Nanobody substitutions against an Actinomycetes SCP2 domain protein

The starting design is a 124-residue nanobody that rests its CDR loops on a largely hydrophobic patch of an SCP2 sterol-binding domain-containing protein from Actinomycetes. All structures and binding effects described here are computed, not measured in a laboratory.

Target sequence: MEALGRWGTPLLATGRGDDVFQPRWLTLALPALLRGATAEPPVELGIETDGLRMVLRIDEDGPHVFVRPDDQPETLLIAPPDVVVGFAAGTISPDQAATAGELRGDPDVLRAVFDITSRRHP

Starting nanobody: QVQLVESGGGLVQAGGSLRLSCAASRRTDGLLYMAWFRQAPGKEREFVAKIFLLIGYTTYGDSVKGRFTISRDKGKNTVYLQMDSLKPEDTAVYYCAATTGFLYGDSASLFDYWGQGTQVTVSS

The predicted pose of the binder on its target:
Amino acid sequence: MEALGRWGTPLLATGRGDDVFQPRWLTLALPALLRGATAEPPVELGIETDGLRMVLRIDEDGPHVFVRPDDQPETLLIAPPDVVVGFAAGTISPDQAATAGELRGDPDVLRAVFDITSRRHP
Amino acid sequence: QVQLVESGGGLVQAGGSLRLSCAASRRTDGLLYMAWFRQAPGKEREFVAKIFLLIGYTTYGDSVKGRFTISRDKGKNTVYLQMDSLKPEDTAVYYCAATTGFLYGDSASLFDYWGQGTQVTVSS
Repeated sequence: MEALGRWGTPLLATGRGDDVFQPRWLTLALPALLRGATAEPPVELGIETDGLRMVLRIDEDGPHVFVRPDDQPETLLIAPPDVVVGFAAGTISPDQAATAGELRGDPDVLRAVFDITSRRHP
Repeated sequence: QVQLVESGGGLVQAGGSLRLSCAASRRTDGLLYMAWFRQAPGKEREFVAKIFLLIGYTTYGDSVKGRFTISRDKGKNTVYLQMDSLKPEDTAVYYCAATTGFLYGDSASLFDYWGQGTQVTVSS
């Protein structure tokens, strides 16, 4: 089985050089970037990017990203797709992401998600 | 190290089209962005377009939006700039750039690797 540690290759392979980026692809990319991240109690963050609103949830089983029609998280990060990916990768800080975009709700939620992603380094 | 080689520049009449190519060396593992910048004589280097390689997300400078398209070959280390509806003010040396860093802007200082440039001249 080809390891999705090369997750960028399968996601890049969704196009044939002329395919247009689709924000729904982030439901696969963000969990791959957050592999190994866990949280107790669970943390949820809304993410709106390129016209699509998603939910990022981190719990004891790991990261999950999905589109949910109801029961949206109160905290929402609105940012360009590359900024969202950089934030999830732990390299774009909460302040940088909020400045490149917009944050609604509780900044402590955004910081909690970032702290989880940053701990993957130690 | 990453080596970038541009091609496809030339002379074209206003209203015409050109397609630039930038080939990256086989040692491109870890590149996150490839981009095009341009520099006209006596002016600062201007952002033209970038592509975030992990997901194919593209961004454009205001002066070229709607006329230029950045794209990539699936499975290859090559990006393209399709330039349509060319104007004399598009005359410049066009540079390919790349970086391994995540970006939240489009400044030239954010890019680690640069090609030598290819001349595009648009005549009226």

Numbering runs sequentially along each chain, without an antibody scheme. The binder surrounds target D82 with a hydrogen bond from Y33, a salt bridge from K50 and the rings of F52 and Y57. In CDR2, I55 and Y57 cover target F21 and P81. In CDR3, F102 lies across target V85, G86, A89, T91 and I92, while Y104 hydrogen-bonds to target Q96.

The first design carries Y33R and L54W, and it is predicted to bind far more loosely than the start. Arginine could in principle pair with target D82, but it gives up the tyrosine's ring. Tryptophan adds bulk where leucine only grazes the target around W7 and G8. No reliable pose emerges to separate their effects.

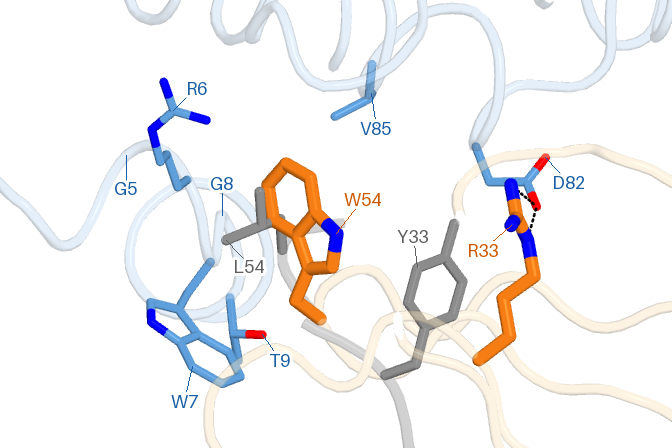
L54W and Y33R are shown near target W7, G8 and D82, with old side chains gray, new ones orange and target residues blue. Dashes in these pictures mark polar contacts in a single prediction; a bond that most other predictions lack is treated as absent in the text.

For the F52E, L53F, I55F and F102W variant, predicted binding shrinks sharply. Glutamate replaces a ring that touches target D82 and V85, so charge repulsion is a plausible cause, though four substitutions and an uncertain pose leave that open.

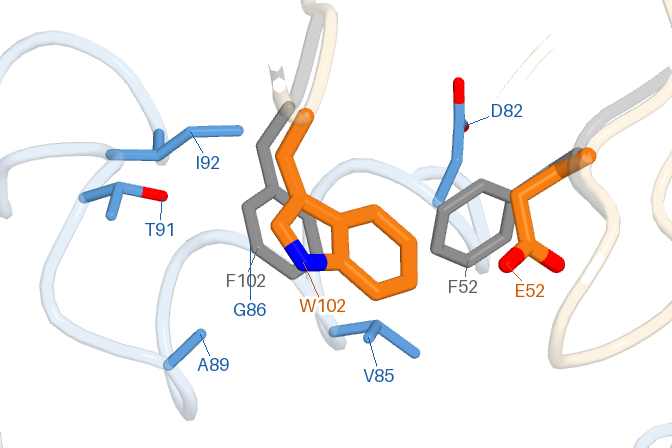
F102W and F52E are laid onto the earlier pose beside target D82, V85 and I92.

With G56N, L103P and Y104W in place, modelled binding falls steeply, and the nanobody finds no dependable position. Tryptophan removes the tyrosine that bonds to target Q96, and proline may distort the backbone next to binder F102.

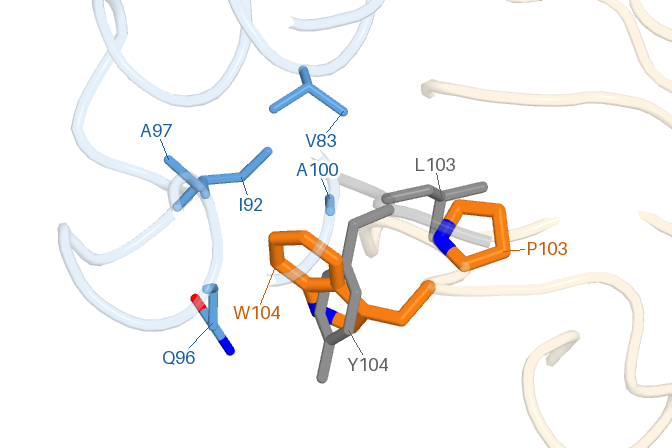
Y104W and L103P appear with target V83, I92 and Q96.

Y57M and F102L are evaluated next and badly hurt predicted binding. Both exchange an aromatic ring for a flexible chain, one over target F21, P81 and D82, the other over the target surface from V85 to I92. The pose is unresolved, but losing these broad, flat contacts probably matters.

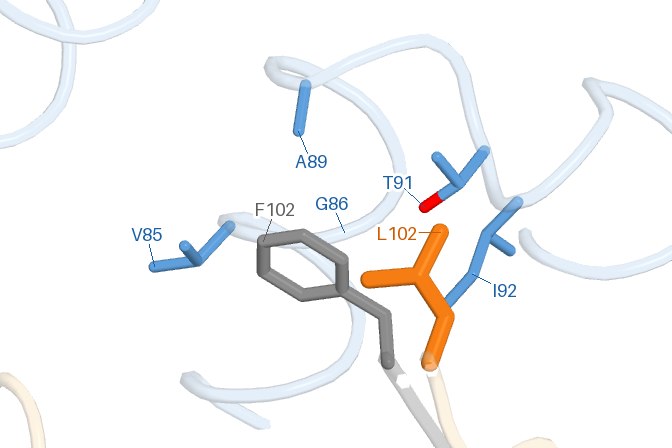
F102L is overlaid on the earlier pose against target V85, G86, A89 and I92.

The design with I55L and Y104V is a tighter predicted binder than the start and becomes the current lead. Leucine keeps the contact with target F21 and lets go of P81. Valine trades the hydrogen bond to target Q96 for nonpolar contact with I92 and A100. That bond appears dispensable, though neither substitution can claim the gain alone.

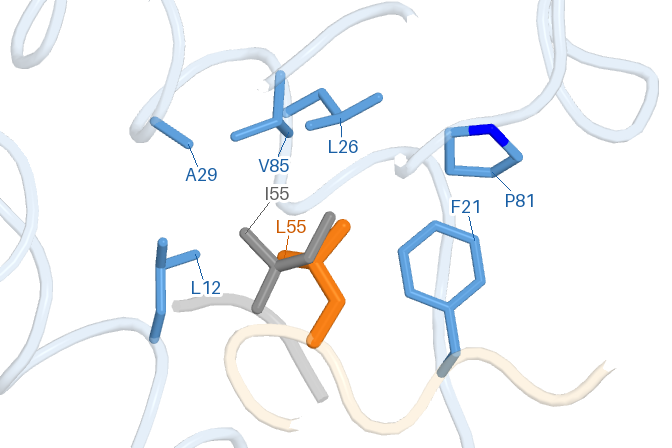
I55L is shown among target F21, L26 and P81.

For the L54Y and Y57W variant, computed binding drops far below the current lead, with no trustworthy pose. In the lead, binder L54 touches target L4, and binder Y57 fits against target F21, P81 and D82. Larger side chains may crowd either site.

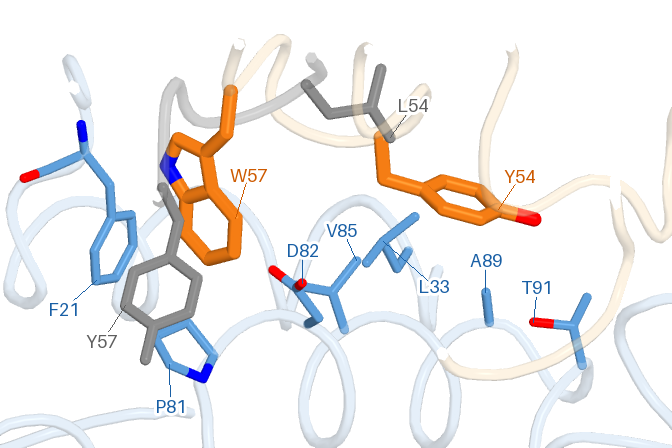
L54Y and Y57W appear with target F21, P81, D82 and V85.

With G30D, L32Y and L55F in place, predicted binding falls heavily. The two CDR1 positions make no lasting contact before or after. Phenylalanine reaches beyond target F21 to L26, A29 and V85, but the pose shifts, separating binder L54 from target L4 and binder Y57 from target D82. The ring may win its contacts at its neighbours' expense.

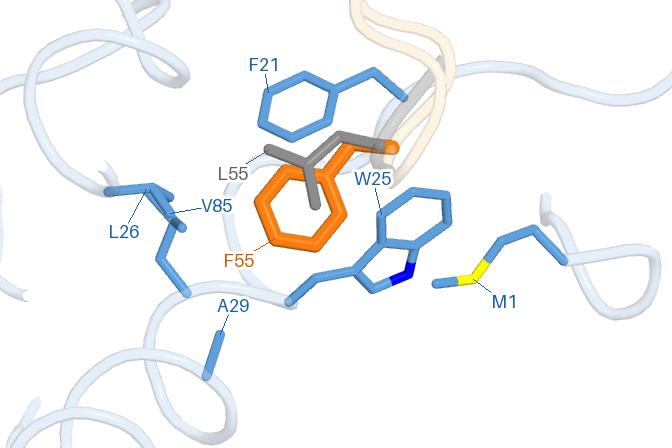
L55F is shown near target F21, L26, A29 and V85, with the old binder laid onto the new pose.

The combination of L32G, Y33N, L54I and G56Y greatly hurts modelled binding and leaves the pose uncertain. Asparagine may be too short to replace the tyrosine at target D82, while the new tyrosine adds bulk where glycine skims target D19 and F21.

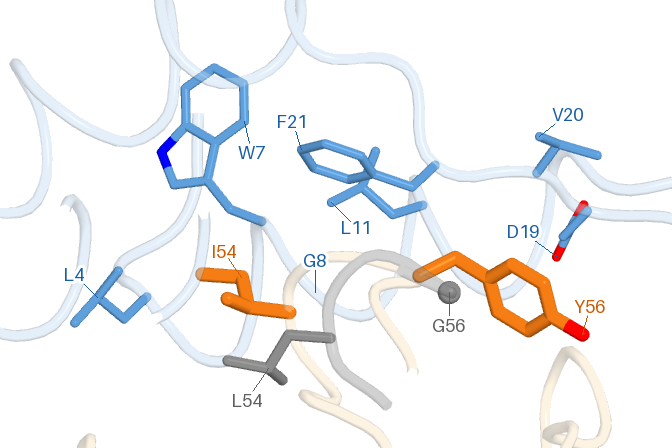
L54I and G56Y are drawn with target L4, W7, D19 and F21.

The next design pairs Y33R with L103V and is expected to bind far more loosely than the current lead. No convincing pose is found. Since binder L103 only brushes target D82, V83 and I92, losing the tyrosine's bond and packing at D82 is the likelier cause.

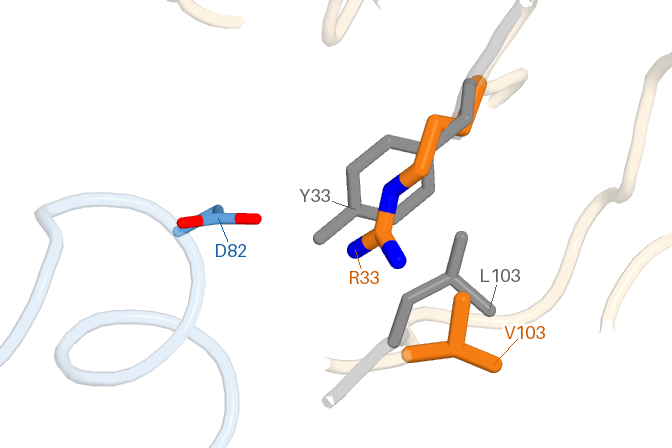
The Y33R and L103V variant is placed on the earlier pose beside target D82.

For the L55N and F102Y variant, predicted binding strength shrinks greatly. Asparagine puts a polar amide where leucine meets the ring of target F21, probably a poor match. Tyrosine keeps the CDR3 ring and adds a hydroxyl. The modelled complex is too uncertain to apportion the loss.

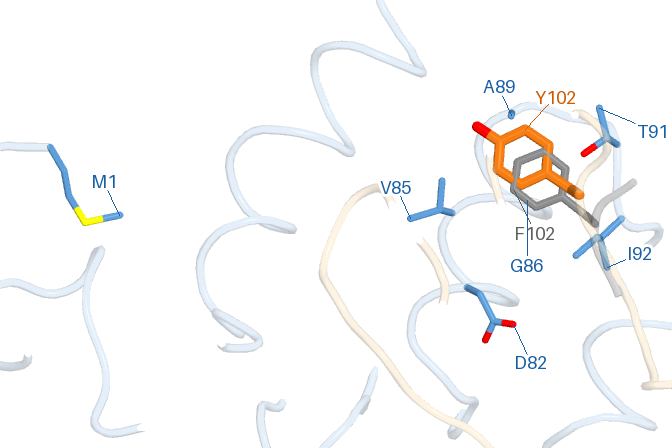
F102Y is shown with target V85, A89, T91 and I92.

With L54M, G56N and V104A in place, predicted binding rises, and all three pass into the current lead. Flexible methionine lies against target W7, G8, L11 and V85, whereas leucine touched L4. Asparagine adds a hydrogen bond to the backbone of target D19, and alanine keeps target I92 while releasing A100. The salt bridge from binder K50 to target D82, missing in the previous lead, also returns. Any of these could contribute.

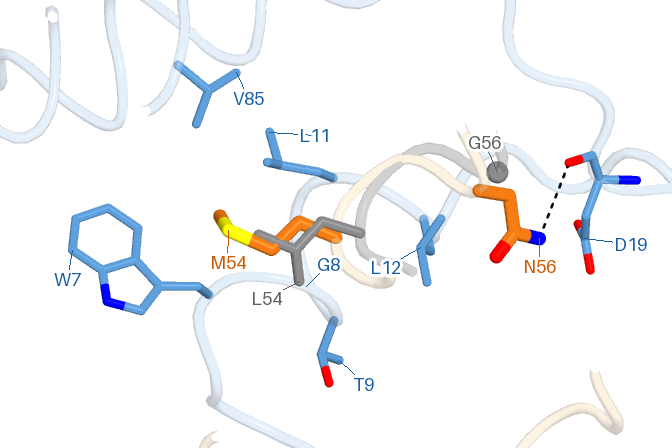
L54M and G56N appear beside target W7, L11, D19 and V85.

F52W, L55H, Y57F and F102Y, evaluated together, severely hurt computed binding and yield no settled pose. Tryptophan may crowd target D82 and V85, histidine brings polarity to the patch formed by target L11, F21, L26 and P81, and phenylalanine removes a hydroxyl near target D82.

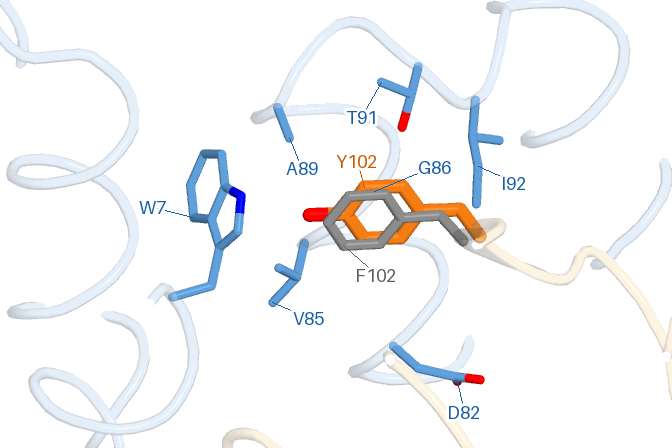
F102Y is superimposed on the earlier pose near target V85, G86 and I92.

The design carrying G30D, T58I, G101K and F102Y is a tighter predicted binder and takes over as the current lead. Tyrosine covers the same target residues as phenylalanine, the other three positions make no lasting contact, and binder M54 loses target W7. The contacts do not explain the gain. The result does suggest that the earlier losses involving F102Y owe more to its companions.

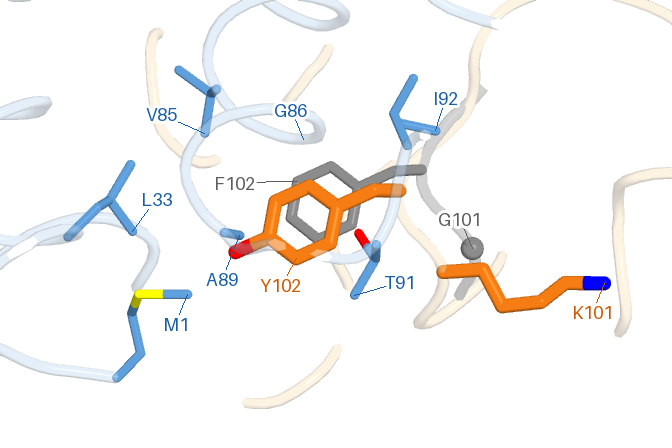
F102Y and G101K are drawn with target L33, V85, A89 and I92.

For the L31I, L55Y and A104V variant, expected binding shrinks sharply. Binder position 31 stays out of contact, and valine regains target A100. Tyrosine keeps target F21 but exchanges L26 and P81 for P10, A29 and V85, while binder M54 loses target V85. As with phenylalanine, a ring here seems to disturb the surrounding fit.

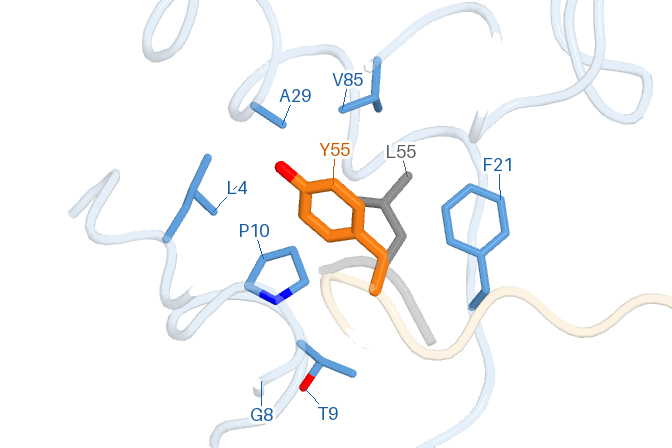
L55Y is shown among target P10, F21, A29 and V85.

With L31Y, Y33E and L53D in place, modelled binding falls far below the current lead, and no firm pose remains. Neither leucine has a steady target partner, so suspicion rests on glutamate, which replaces the tyrosine at target D82 with a like charge.

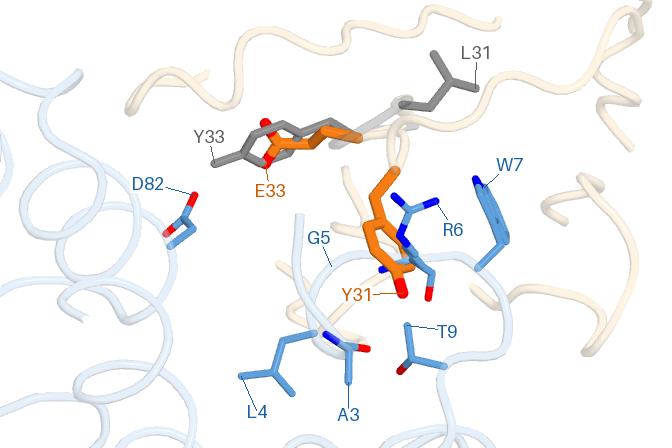
L31Y and Y33E are laid onto the earlier pose near target L4, R6 and D82.

L55V, Y57P and Y102D together greatly hurt predicted binding, again without a reliable pose. Valine shortens the side chain facing target F21 and L26, proline removes the ring over target P81, and aspartate brings charge to the mostly nonpolar surface around target A89. Each could plausibly weaken the packing.

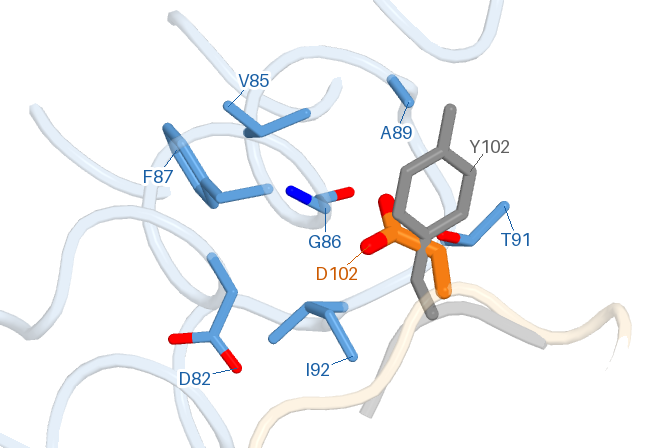
Y102D is overlaid on the earlier pose against target V85, A89 and I92.

The best design overall carries G30D, L54M, I55L, G56N, T58I, G101K, F102Y and Y104A. It is predicted to bind far better than the start, with a confidently modelled interface.

Final nanobody: QVQLVESGGGLVQAGGSLRLSCAASRRTDDLLYMAWFRQAPGKEREFVAKIFLMLNYITYGDSVKGRFTISRDKGKNTVYLQMDSLKPEDTAVYYCAATTKYLAGDSASLFDYWGQGTQVTVSS

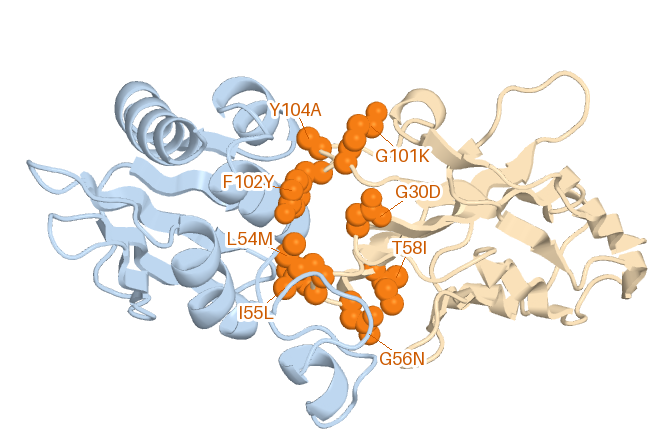
The final complex shows the target in pale blue and the binder in pale orange, with side chains that differ from the start as orange spheres.

The predictions favor a binder that encloses target D82 with Y33, K50, F52 and Y57, and lays phenylalanine or tyrosine at position 102 across the target surface from V85 to I92. They favor leucine at binder position 55, against target F21, L26 and P81. Flexible M54, small A104 and an N56 that bonds to the target D19 backbone are favored as a group. At the rim of the final model, binder D29 and K74 form salt bridges with target R6 and D18 respectively, though neither binder position is varied.

Every design changes several residues, so the cautions are inferences. The predictions argue against replacing binder Y33, placing acids near target D82, removing the rings at binder positions 57 and 102, and putting aromatic side chains at 54 or aromatic or polar ones at 55.